Point mutations in a minibinder designed against ribosomal protein eS6

The target is the small ribosomal subunit protein eS6.

Target sequence: MPVFKFIISCKDKSFQIEKDQNECNAVIGKAIGDKFSADFLGMEGYELQITGGSDKDGFPMIKDIIGITRKKILVVKGDGFRTVIHGKRRRKSLRGNTIANDIVQINCKVVKEGTKTIEDVMPKKSDKDDKQEANNSKEH

Starting minibinder sequence: DAYNEYRIYGMILVNQIKRVGDPKRIQRFLGRMPPDKRFDAIVRKILKASDEDLVKIHNENEDVLVEVVRENMDVVMDFLQ

Modelled complex:
């Protein structure tokens, strides 16, 4: 089943949650800058704001390109040219700003905290602190 | 897989209809497809709804939205850009 990988930032912390796209209707069709309820991620009461994302071929989503398609943007440097000077134009393929099934990664940030602390809603860090705690202890 | 793609485009379509909102643009879109009273009713619901209700509207009408997308993919994709 295809999934979305949510990269969620809160203050100086970040973590990821993967969800089956079938469970993510609250975010499907939203665009960069839109907010959505994170209840379906187990983050009751939280609101997240989409800041970016990537499609399945690695092309980044761009806020200013509306839609779900990739567009080739012709870039001509003004005075910022350095190595290649004359007549060089670059087309870069960029992905539109709207979440669809071809997106694999959704970058978002917390804009409203819910009923639980961010530590309570984060996926459990399976034993990373415990490995460092093997200076102190281990498993959780 | 194919059903999930149509379902997702259905959800995107619901959001786009609400985002556009303009009855003239919506009627132009509808006029490029065979008439469908079920879909017409869904469109009217979308235009009256708040953004919070769009997921519910989609979920209640998923089968019709999937059918519309499947049967009219080129028209839908043009509307979605």
């Amino acid at each position: 089943m295809p999934v979305f990988k949510f990269i969620i930032s809160c203050k100086d912390k970040s973590f990821q949650i993967e969800k089956d796209q079938n469970e993510c209707n609250a975010v499907i069709g939203k665009a960069i800058g839109d907010k959505f309820s994170a209840d379906f991620l187990g983050m009751e009461g939280y609101e997240l704001q989409i800041t970016g994302g990537s499609d399945k071929d690695g092309f980044p989503m761009i806020k200013d390109i509306i839609g779900i398609t990739r567009k080739k943007i012709l870039v001509v440097k003004g005075d910022g040219f350095r190595t290649v000077i004359h007549g060089k134009r670059r087309r870069k393929s960029l992905r539109g700003n709207t979440i669809a099934n071809d997106i694999v990664q959704i970058n978002c940030k917390v804009v409203k905290e819910g009923t639980k602390t961010i530590e309570d809603v984060m996926p459990k860090k399976s034993d990373k602190d415990d490995k460092q705690e093997a200076n102190n202890s281990k498993e959780h | 897989d194919a059903y999930n793609e149509y379902r997702i485009y259905g959800m995107i379509l619901v959001n786009q209809i609400k985002r556009v909102g303009d009855p003239k643009r919506i009627q132009r879109f509808l006029g490029r497809m065979p008439p469908d009273k079920r879909f017409d009713a869904i469109v009217r619901k979308i235009l009256k709804a708040s953004d919070e209700d769009l997921v519910k509207i989609h979920n209640e009408n998923e089968d019709v939205l999937v059918e519309v997308v499947r049967e009219n993919m080129d028209v839908v994709m043009d509307f979605l850009q």

Nothing here has been measured: every structure is computed, and every statement about binding is inferred from those structures.

After Arg7Thr and Val55Ala, the binder is predicted to hold the target more loosely than its parent, the best design so far and here the starting sequence. Arg7, on the binder's first helix, hydrogen-bonds to the target's Asn22 and Asn25, while Val55, on the fourth helix, rests against the same Asn25. Both replacements are shorter and plausibly lose their reach to these asparagines. The mutant cannot be placed reliably on the target, so its own contacts are unknown, and it is discarded.

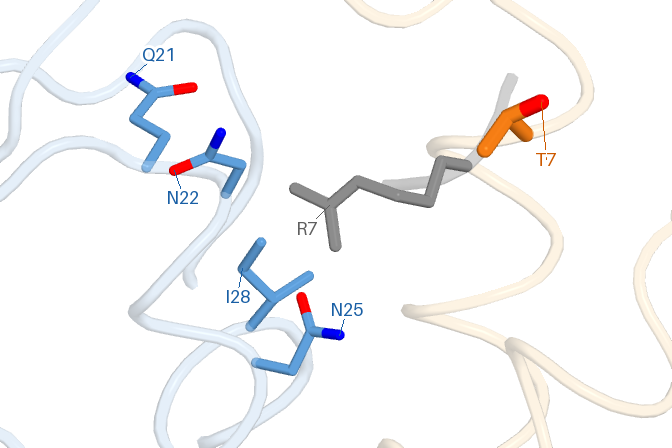
Arg7Thr near the target's Asn22 and Asn25, with the old side chain in gray, the new one in orange and target residues in blue. Each close-up shows one of several predicted models, with close polar atoms joined by dashes; a bond that most other predictions lack is treated as absent in the text.

Introduced into the parent, Leu47Met and Leu80Phe produce a predicted gain in binding. Position 47, on the third helix, has no persistent contact with the target as either residue. Position 80, at the end of the fourth helix, lies against the target's Ile68 both before and after. A broad aromatic ring may cover this hydrophobic loop residue better than leucine does, although an indirect contribution from Met47 cannot be excluded. Both mutations are carried forward.

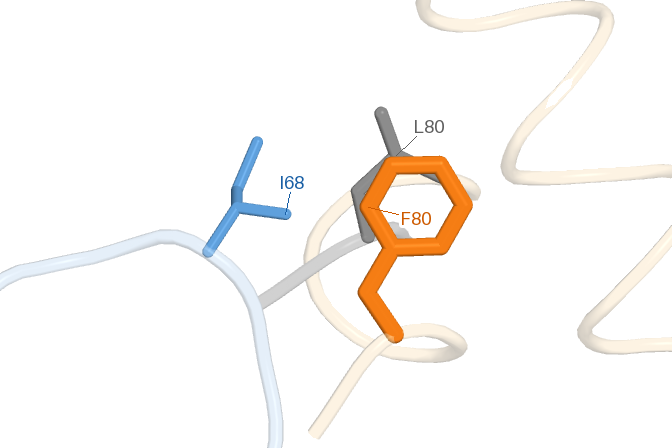
Leu80Phe beside the target's Ile68.

With Ile12Phe and Phe80His, the binder is expected to bind far more loosely. In the parent, Ile12 on the first helix fits against the target's Gly29, Ile68 and Ala100, and Phe80 also meets Ile68. Phenylalanine may be too bulky for the space at position 12, while histidine offers the target's isoleucine a more polar ring. Either could explain why the mutant finds no dependable binding position, and neither is kept.

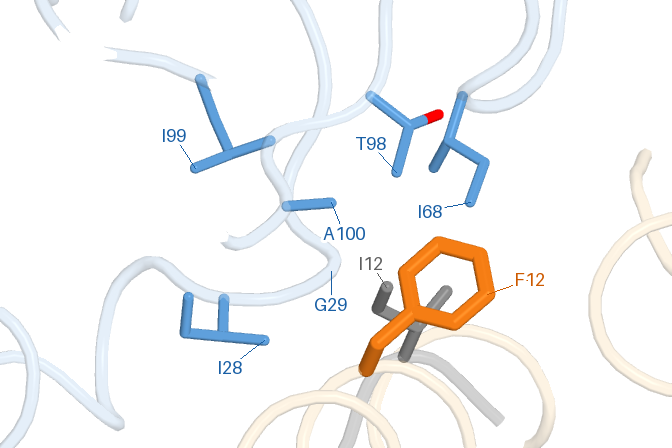
Ile12Phe among the target's Ile28, Gly29, Ile68 and Ala100.

For the combination of Arg7Asn, Met11Phe and Val55Ile, predicted binding suffers badly. These positions meet one short target loop, with Arg7 hydrogen-bonding to its Asn25, Val55 touching that asparagine, and Met11 lying on its Ile28. The mutations shorten the hydrogen-bond donor and add bulk at both hydrophobic positions, which may crowd the loop. With no trustworthy model of the complex, the three effects cannot be separated, and the parent stays.

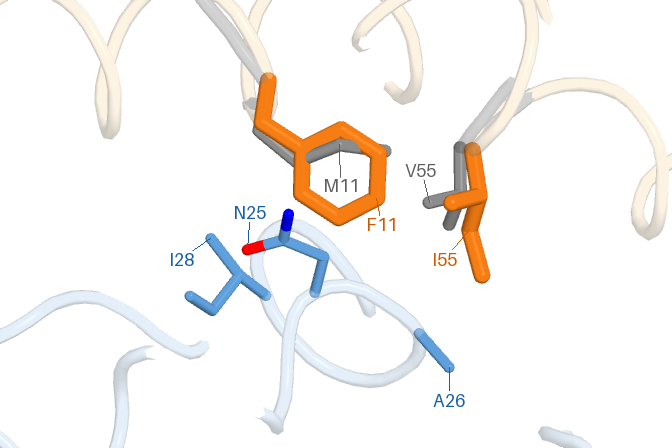
Met11Phe and Val55Ile, with the mutant laid onto the parent's pose, near the target's Asn25, Ala26 and Ile28.

If the binder acquires Asn15Thr and Gln81Leu, the complex is expected to be less stable. Asn15, on the first helix, lies over the target's Gly29 and hydrogen-bonds to Lys30 and to the backbone of Ile28. The binder's C-terminal Gln81 only grazes the target's Ile66, Thr69 and Lys71. Threonine lacks the amide with which asparagine both donates and accepts hydrogen bonds, making position 15 the more natural suspect. The mutant's placement is too uncertain to confirm this, and it is set aside.

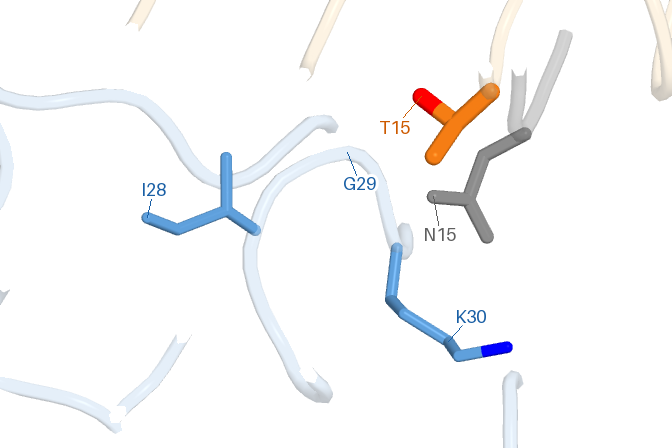
Asn15Thr beside the target's Ile28, Gly29 and Lys30.

After Glu5Gln and Asn59Glu, the binder is predicted to grip the target far more tightly than the parent does. Glu5, near the start of the first helix, has no lasting contact, whereas Gln5 hydrogen-bonds to the target's Asn101. The neutral amide adds a donor that the carboxylate lacks, which suits an asparagine partner. On the fourth helix, Asn59, hydrogen-bonded to the target's Asn25 in the starting design, only brushes it in the parent, and Glu59 makes no regular contact. The new bond is the visible explanation, but the gain belongs to the pair, and both mutations enter the parent.

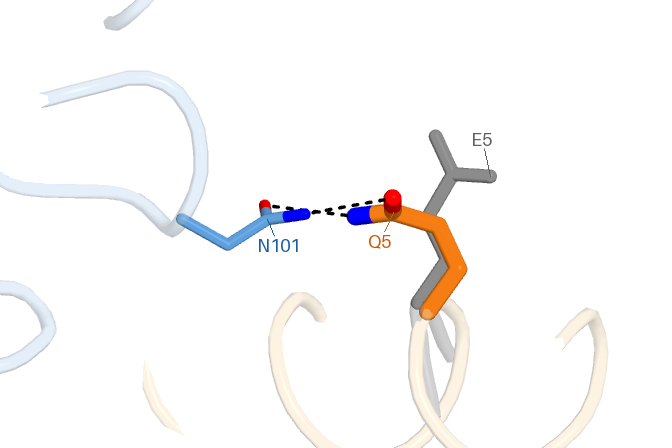
Glu5Gln beside the target's Asn101.

Together, Met11Glu and Val55Leu produce a large loss in predicted binding. Met11 gives the target's Ile28 a nonpolar partner, and glutamate would put a charge there, where shedding its water is costly. Leucine at position 55 reaches farther than valine and may not fit against the target's Asn25. The mutant settles into no convincing arrangement, leaving both explanations as inferences, and it is rejected.

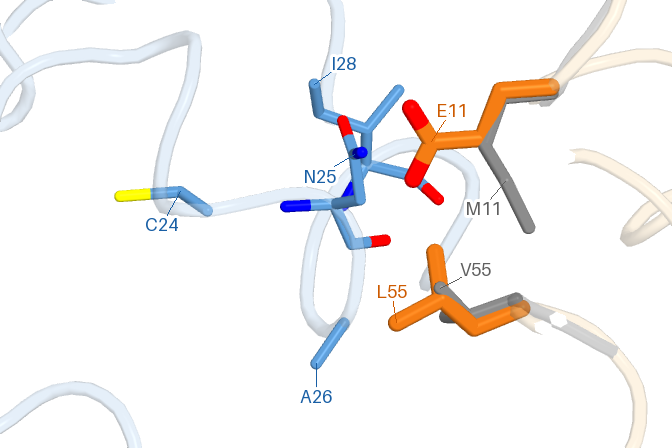
Met11Glu and Val55Leu, with the mutant superposed on the parent's pose, near the target's Asn25, Ala26 and Ile28.

With His58Phe and Glu71Lys, both on the fourth helix, the binder is predicted to bind more loosely. Neither original residue engages the target consistently, and nor does Lys71, but Phe58 comes to rest on the target's Asn25. Elsewhere, the binder's Glu59 gains a hydrogen bond to that asparagine and its Arg7 leans on the target's Asn22. Meanwhile, Gln5 loses its bond to the target's Asn101, and Ile12 parts from the target's Ile68. The binder may have shifted toward Asn25 at the expense of more valuable interactions, and the parent is retained.

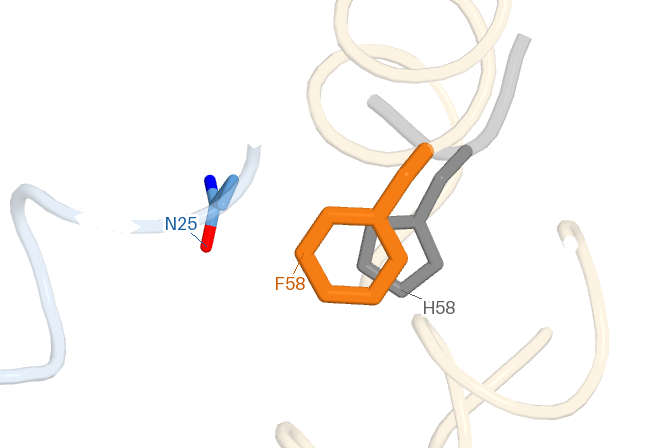
His58Phe beside the target's Asn25.

In the case of Ile12Val and Pro23Lys, predicted binding is essentially unaffected. Valine, shorter by a methyl group, keeps the contact with the target's Gly29 but gives up those with Ile68 and Ala100. Position 23, on the second helix, has no sustained target contact as proline or lysine. Unless Lys23 compensates indirectly, the full reach of isoleucine seems dispensable at position 12. With no gain, the parent stands.

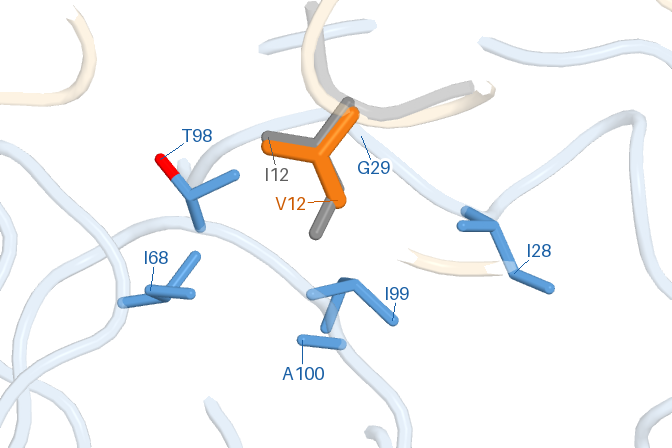
Ile12Val among the target's Ile28, Gly29, Ile68 and Ala100.

Assuming the binder acquires Tyr9Phe and Arg19Lys, the modelled complex is far less stable. Both positions are on the first helix, where Tyr9 lies against the target's Ile68, and Arg19 forms a salt bridge with the target's Asp34 and a hydrogen bond to the backbone of its Gly29. Phenylalanine keeps the ring and lysine keeps the charge, yet no credible binding mode emerges. Lysine may be unable to serve both partners as the forked guanidinium group does, though the missing tyrosine hydroxyl could also matter. Neither mutation is adopted.

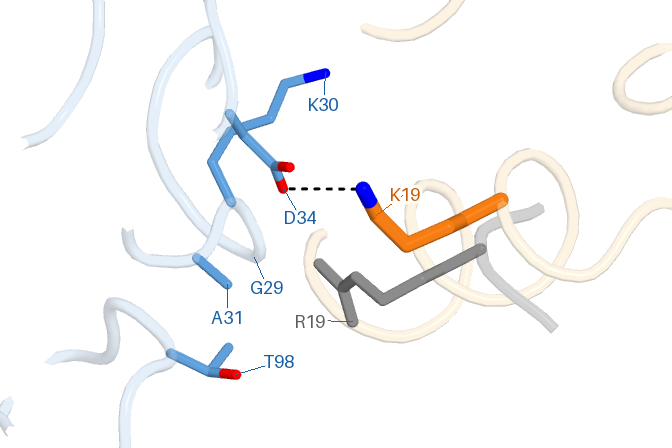
Arg19Lys near the target's Gly29 and Asp34.

After Arg19Asn and Gln81Glu, the binder is expected to hold the target far more weakly than the parent does. Asparagine is short and uncharged, so it cannot reproduce the salt bridge from Arg19 to the target's Asp34 and may fall short of the Gly29 backbone. Gln81Glu adds negative charge at a terminus that only skims the target. The mutant's position is unresolved, but suspicion again falls on the loss of the arginine, and the parent is unchanged.

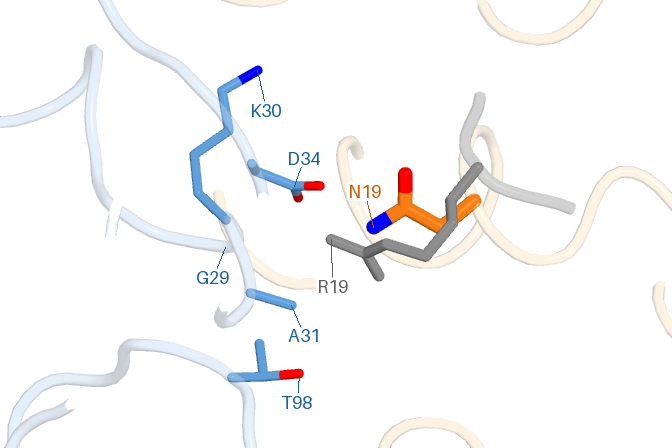
Arg19Asn near the target's Gly29 and Asp34.

Introduced into the parent, Gln5Leu, Arg19Val and Gln81Val produce a steep drop in computed binding. Each replaces a polar side chain with one that cannot form hydrogen bonds. Leu5 cannot maintain the bond to the target's Asn101, nor Val19 the links to its Gly29 and Asp34, while position 81 has only marginal contacts to lose. Removing polar anchors at both ends of the first helix could account for the lack of a well-defined complex. The mutant is dropped.

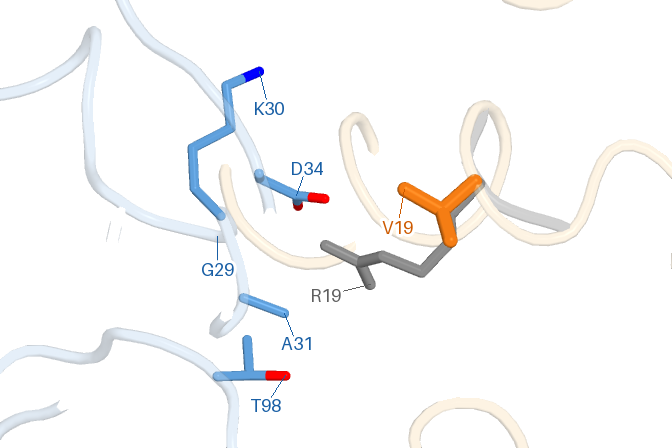
Arg19Val, with the mutant overlaid on the parent's pose, near the target's Gly29 and Asp34.

With Met11Leu and Gln81Leu, the binder is predicted to bind more tightly. In the parent, Met11 touches the target's Ile28, whereas Leu11 meets both Ile28 and Asn25. Leucine stays nonpolar, and its branched tip may fill this spot better. Leu81 makes only a glancing contact with the target's Ile66, which suggests, without proving, that position 11 supplies the gain. Since Gln81Leu is tolerated here, Asn15Thr also becomes the likelier cause of the earlier loss in which both appeared. Leu11 and Leu81 pass into the parent.

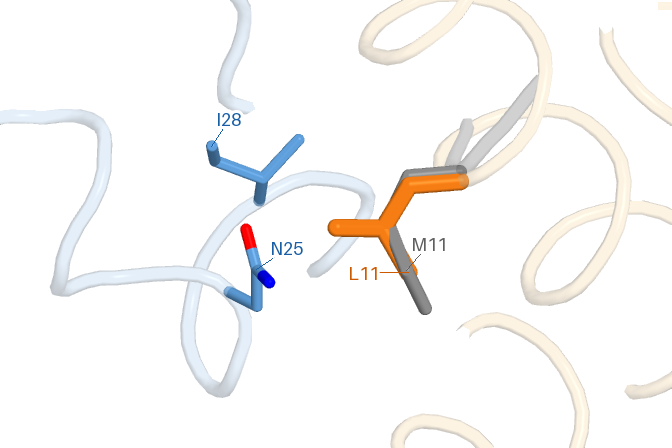
Met11Leu beside the target's Asn25 and Ile28.

For Ile8Thr with Val55Phe, predicted binding suffers severely. Ile8, on the first helix, sits against the target's Ile28 and Asn101, and Val55 now touches the target's Asn25 and Ala26. Threonine would offer Ile28 a smaller, more polar surface, while phenylalanine would press a large ring into a space that valine fills. The mutant cannot be located on the target with any assurance, and both mutations are abandoned.

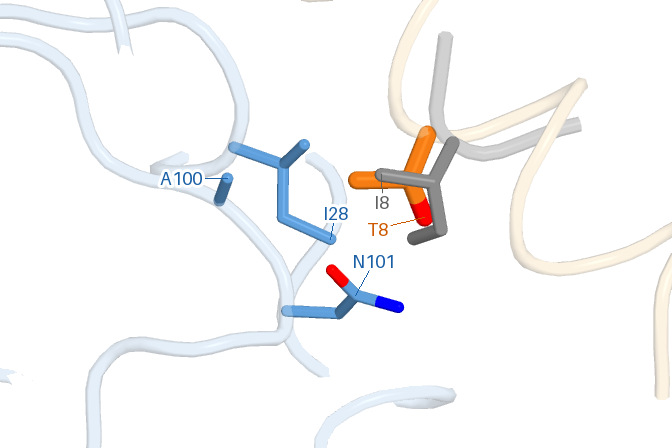
Ile8Thr near the target's Ile28, Ala100 and Asn101.

Should the binder acquire Asn4Thr and Leu54Gln, the complex is predicted to be much less stable. Neither Asn4 on the first helix nor Leu54 on the fourth maintains contact with the target, so the contacts do not explain why the mutant has no reliable placement. Possibly a polar residue at position 54 loosens the binder's own fold. The parent is kept.

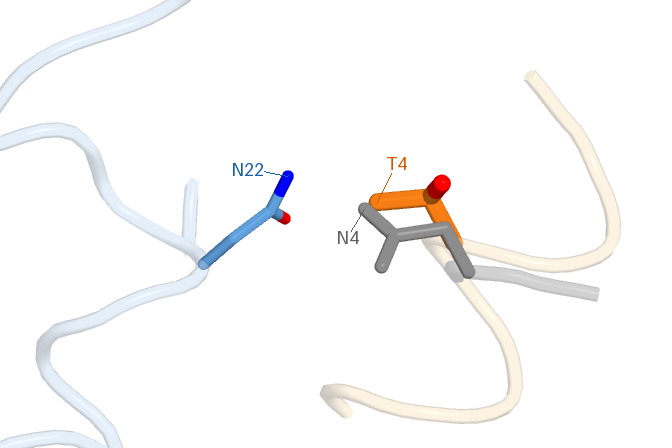
Asn4Thr near the target's Asn22.

After Gln5Glu and Leu11Val, the binder's predicted hold on the target is far looser than the parent's. Gln5Glu restores the acidic residue that earlier made no bond to the target's Asn101. Valine is shorter than leucine and less favorable in a helix, so it may fail to span the target's Asn25 and Ile28. No firm model of the complex is available to apportion the loss, and neither mutation is carried forward.

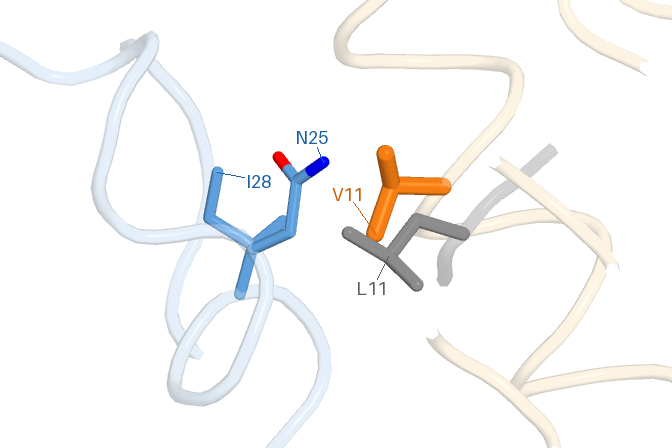
Leu11Val beside the target's Asn25 and Ile28.

Introduced together, Ile12Val, Pro23Glu and Leu81Gln produce a gain in predicted binding. Val12 retains the contact with the target's Gly29 and loses that with Ala100, while position 23 still has no stable target contact. The restored Gln81 hydrogen-bonds to the target's Lys71, whereas leucine only brushed Ile66. Since Ile12Val previously appeared in a mutant with unchanged predicted binding, the gain may come from this bond or from an indirect effect of Glu23, though none of the mutations is isolated. All three are retained.

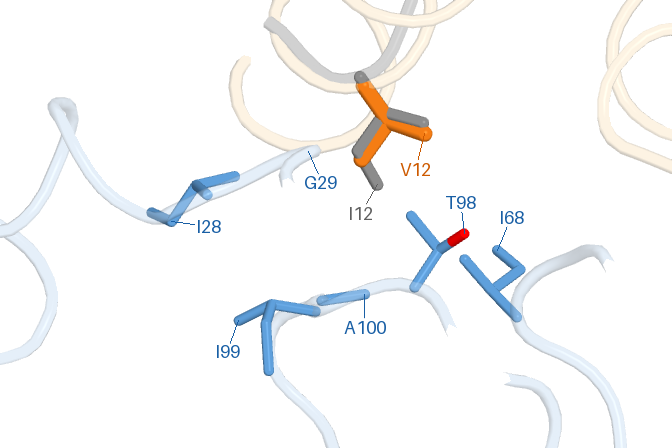
Ile12Val among the target's Ile28, Gly29, Ile68 and Ala100.

This mutant is the best design overall, with a confidently modelled interface and predicted binding far stronger than at the start. It differs from the starting design by Glu5Gln, Met11Leu, Ile12Val, Pro23Glu, Leu47Met, Asn59Glu and Leu80Phe.

Final minibinder sequence: DAYNQYRIYGLVLVNQIKRVGDEKRIQRFLGRMPPDKRFDAIVRKIMKASDEDLVKIHEENEDVLVEVVRENMDVVMDFFQ

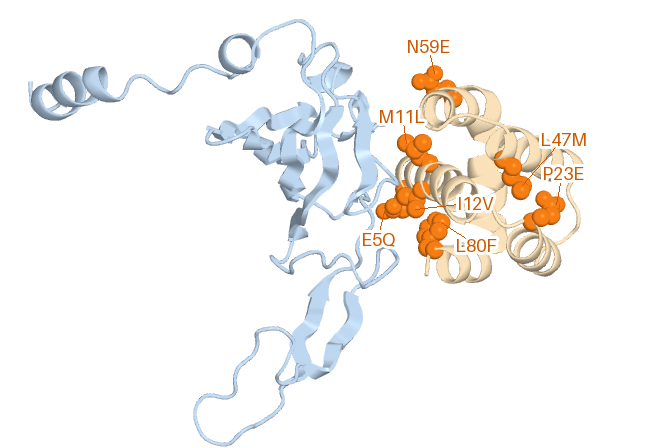
The final complex, with the target in pale blue, the binder in pale orange and the side chains that differ from the start as orange spheres.

Against this target, the predictions favor a binder whose first helix follows the loop from Asn25 to Lys30, with a nonpolar center and polar anchors at either end. The center calls for medium-sized aliphatic residues: Ile8 and Leu11 against the target's Ile28, and valine or isoleucine at position 12 over its Gly29. At one end, Gln5 bonds to the target's Asn101, and Arg7 to its Asn22 and Asn25. At the other, Asn15 engages the target's Ile28 backbone and Lys30, while Arg19 bridges the Gly29 backbone and Asp34. Beyond this, the favored binder sets a compact Val55 against the target's Asn25, covers the target's Ile68 with Tyr9, Met77 and Phe80, and offers Gln81 to the target's Lys71.

The predictions disfavor replacing Arg7, Asn15 or Arg19, even with lysine in the last case, and disfavor phenylalanine at positions 11 and 12, glutamate or valine at 11, a polar residue at 8, and resizing Val55. Extra contact around the target's Asn25 appears a poor trade when contacts elsewhere are lost, and even positions without a target contact cannot be assumed free to vary. Because every mutant carries several mutations, these preferences are inferences from combinations, best supported at positions 11, 19 and 55, where several replacements point the same way.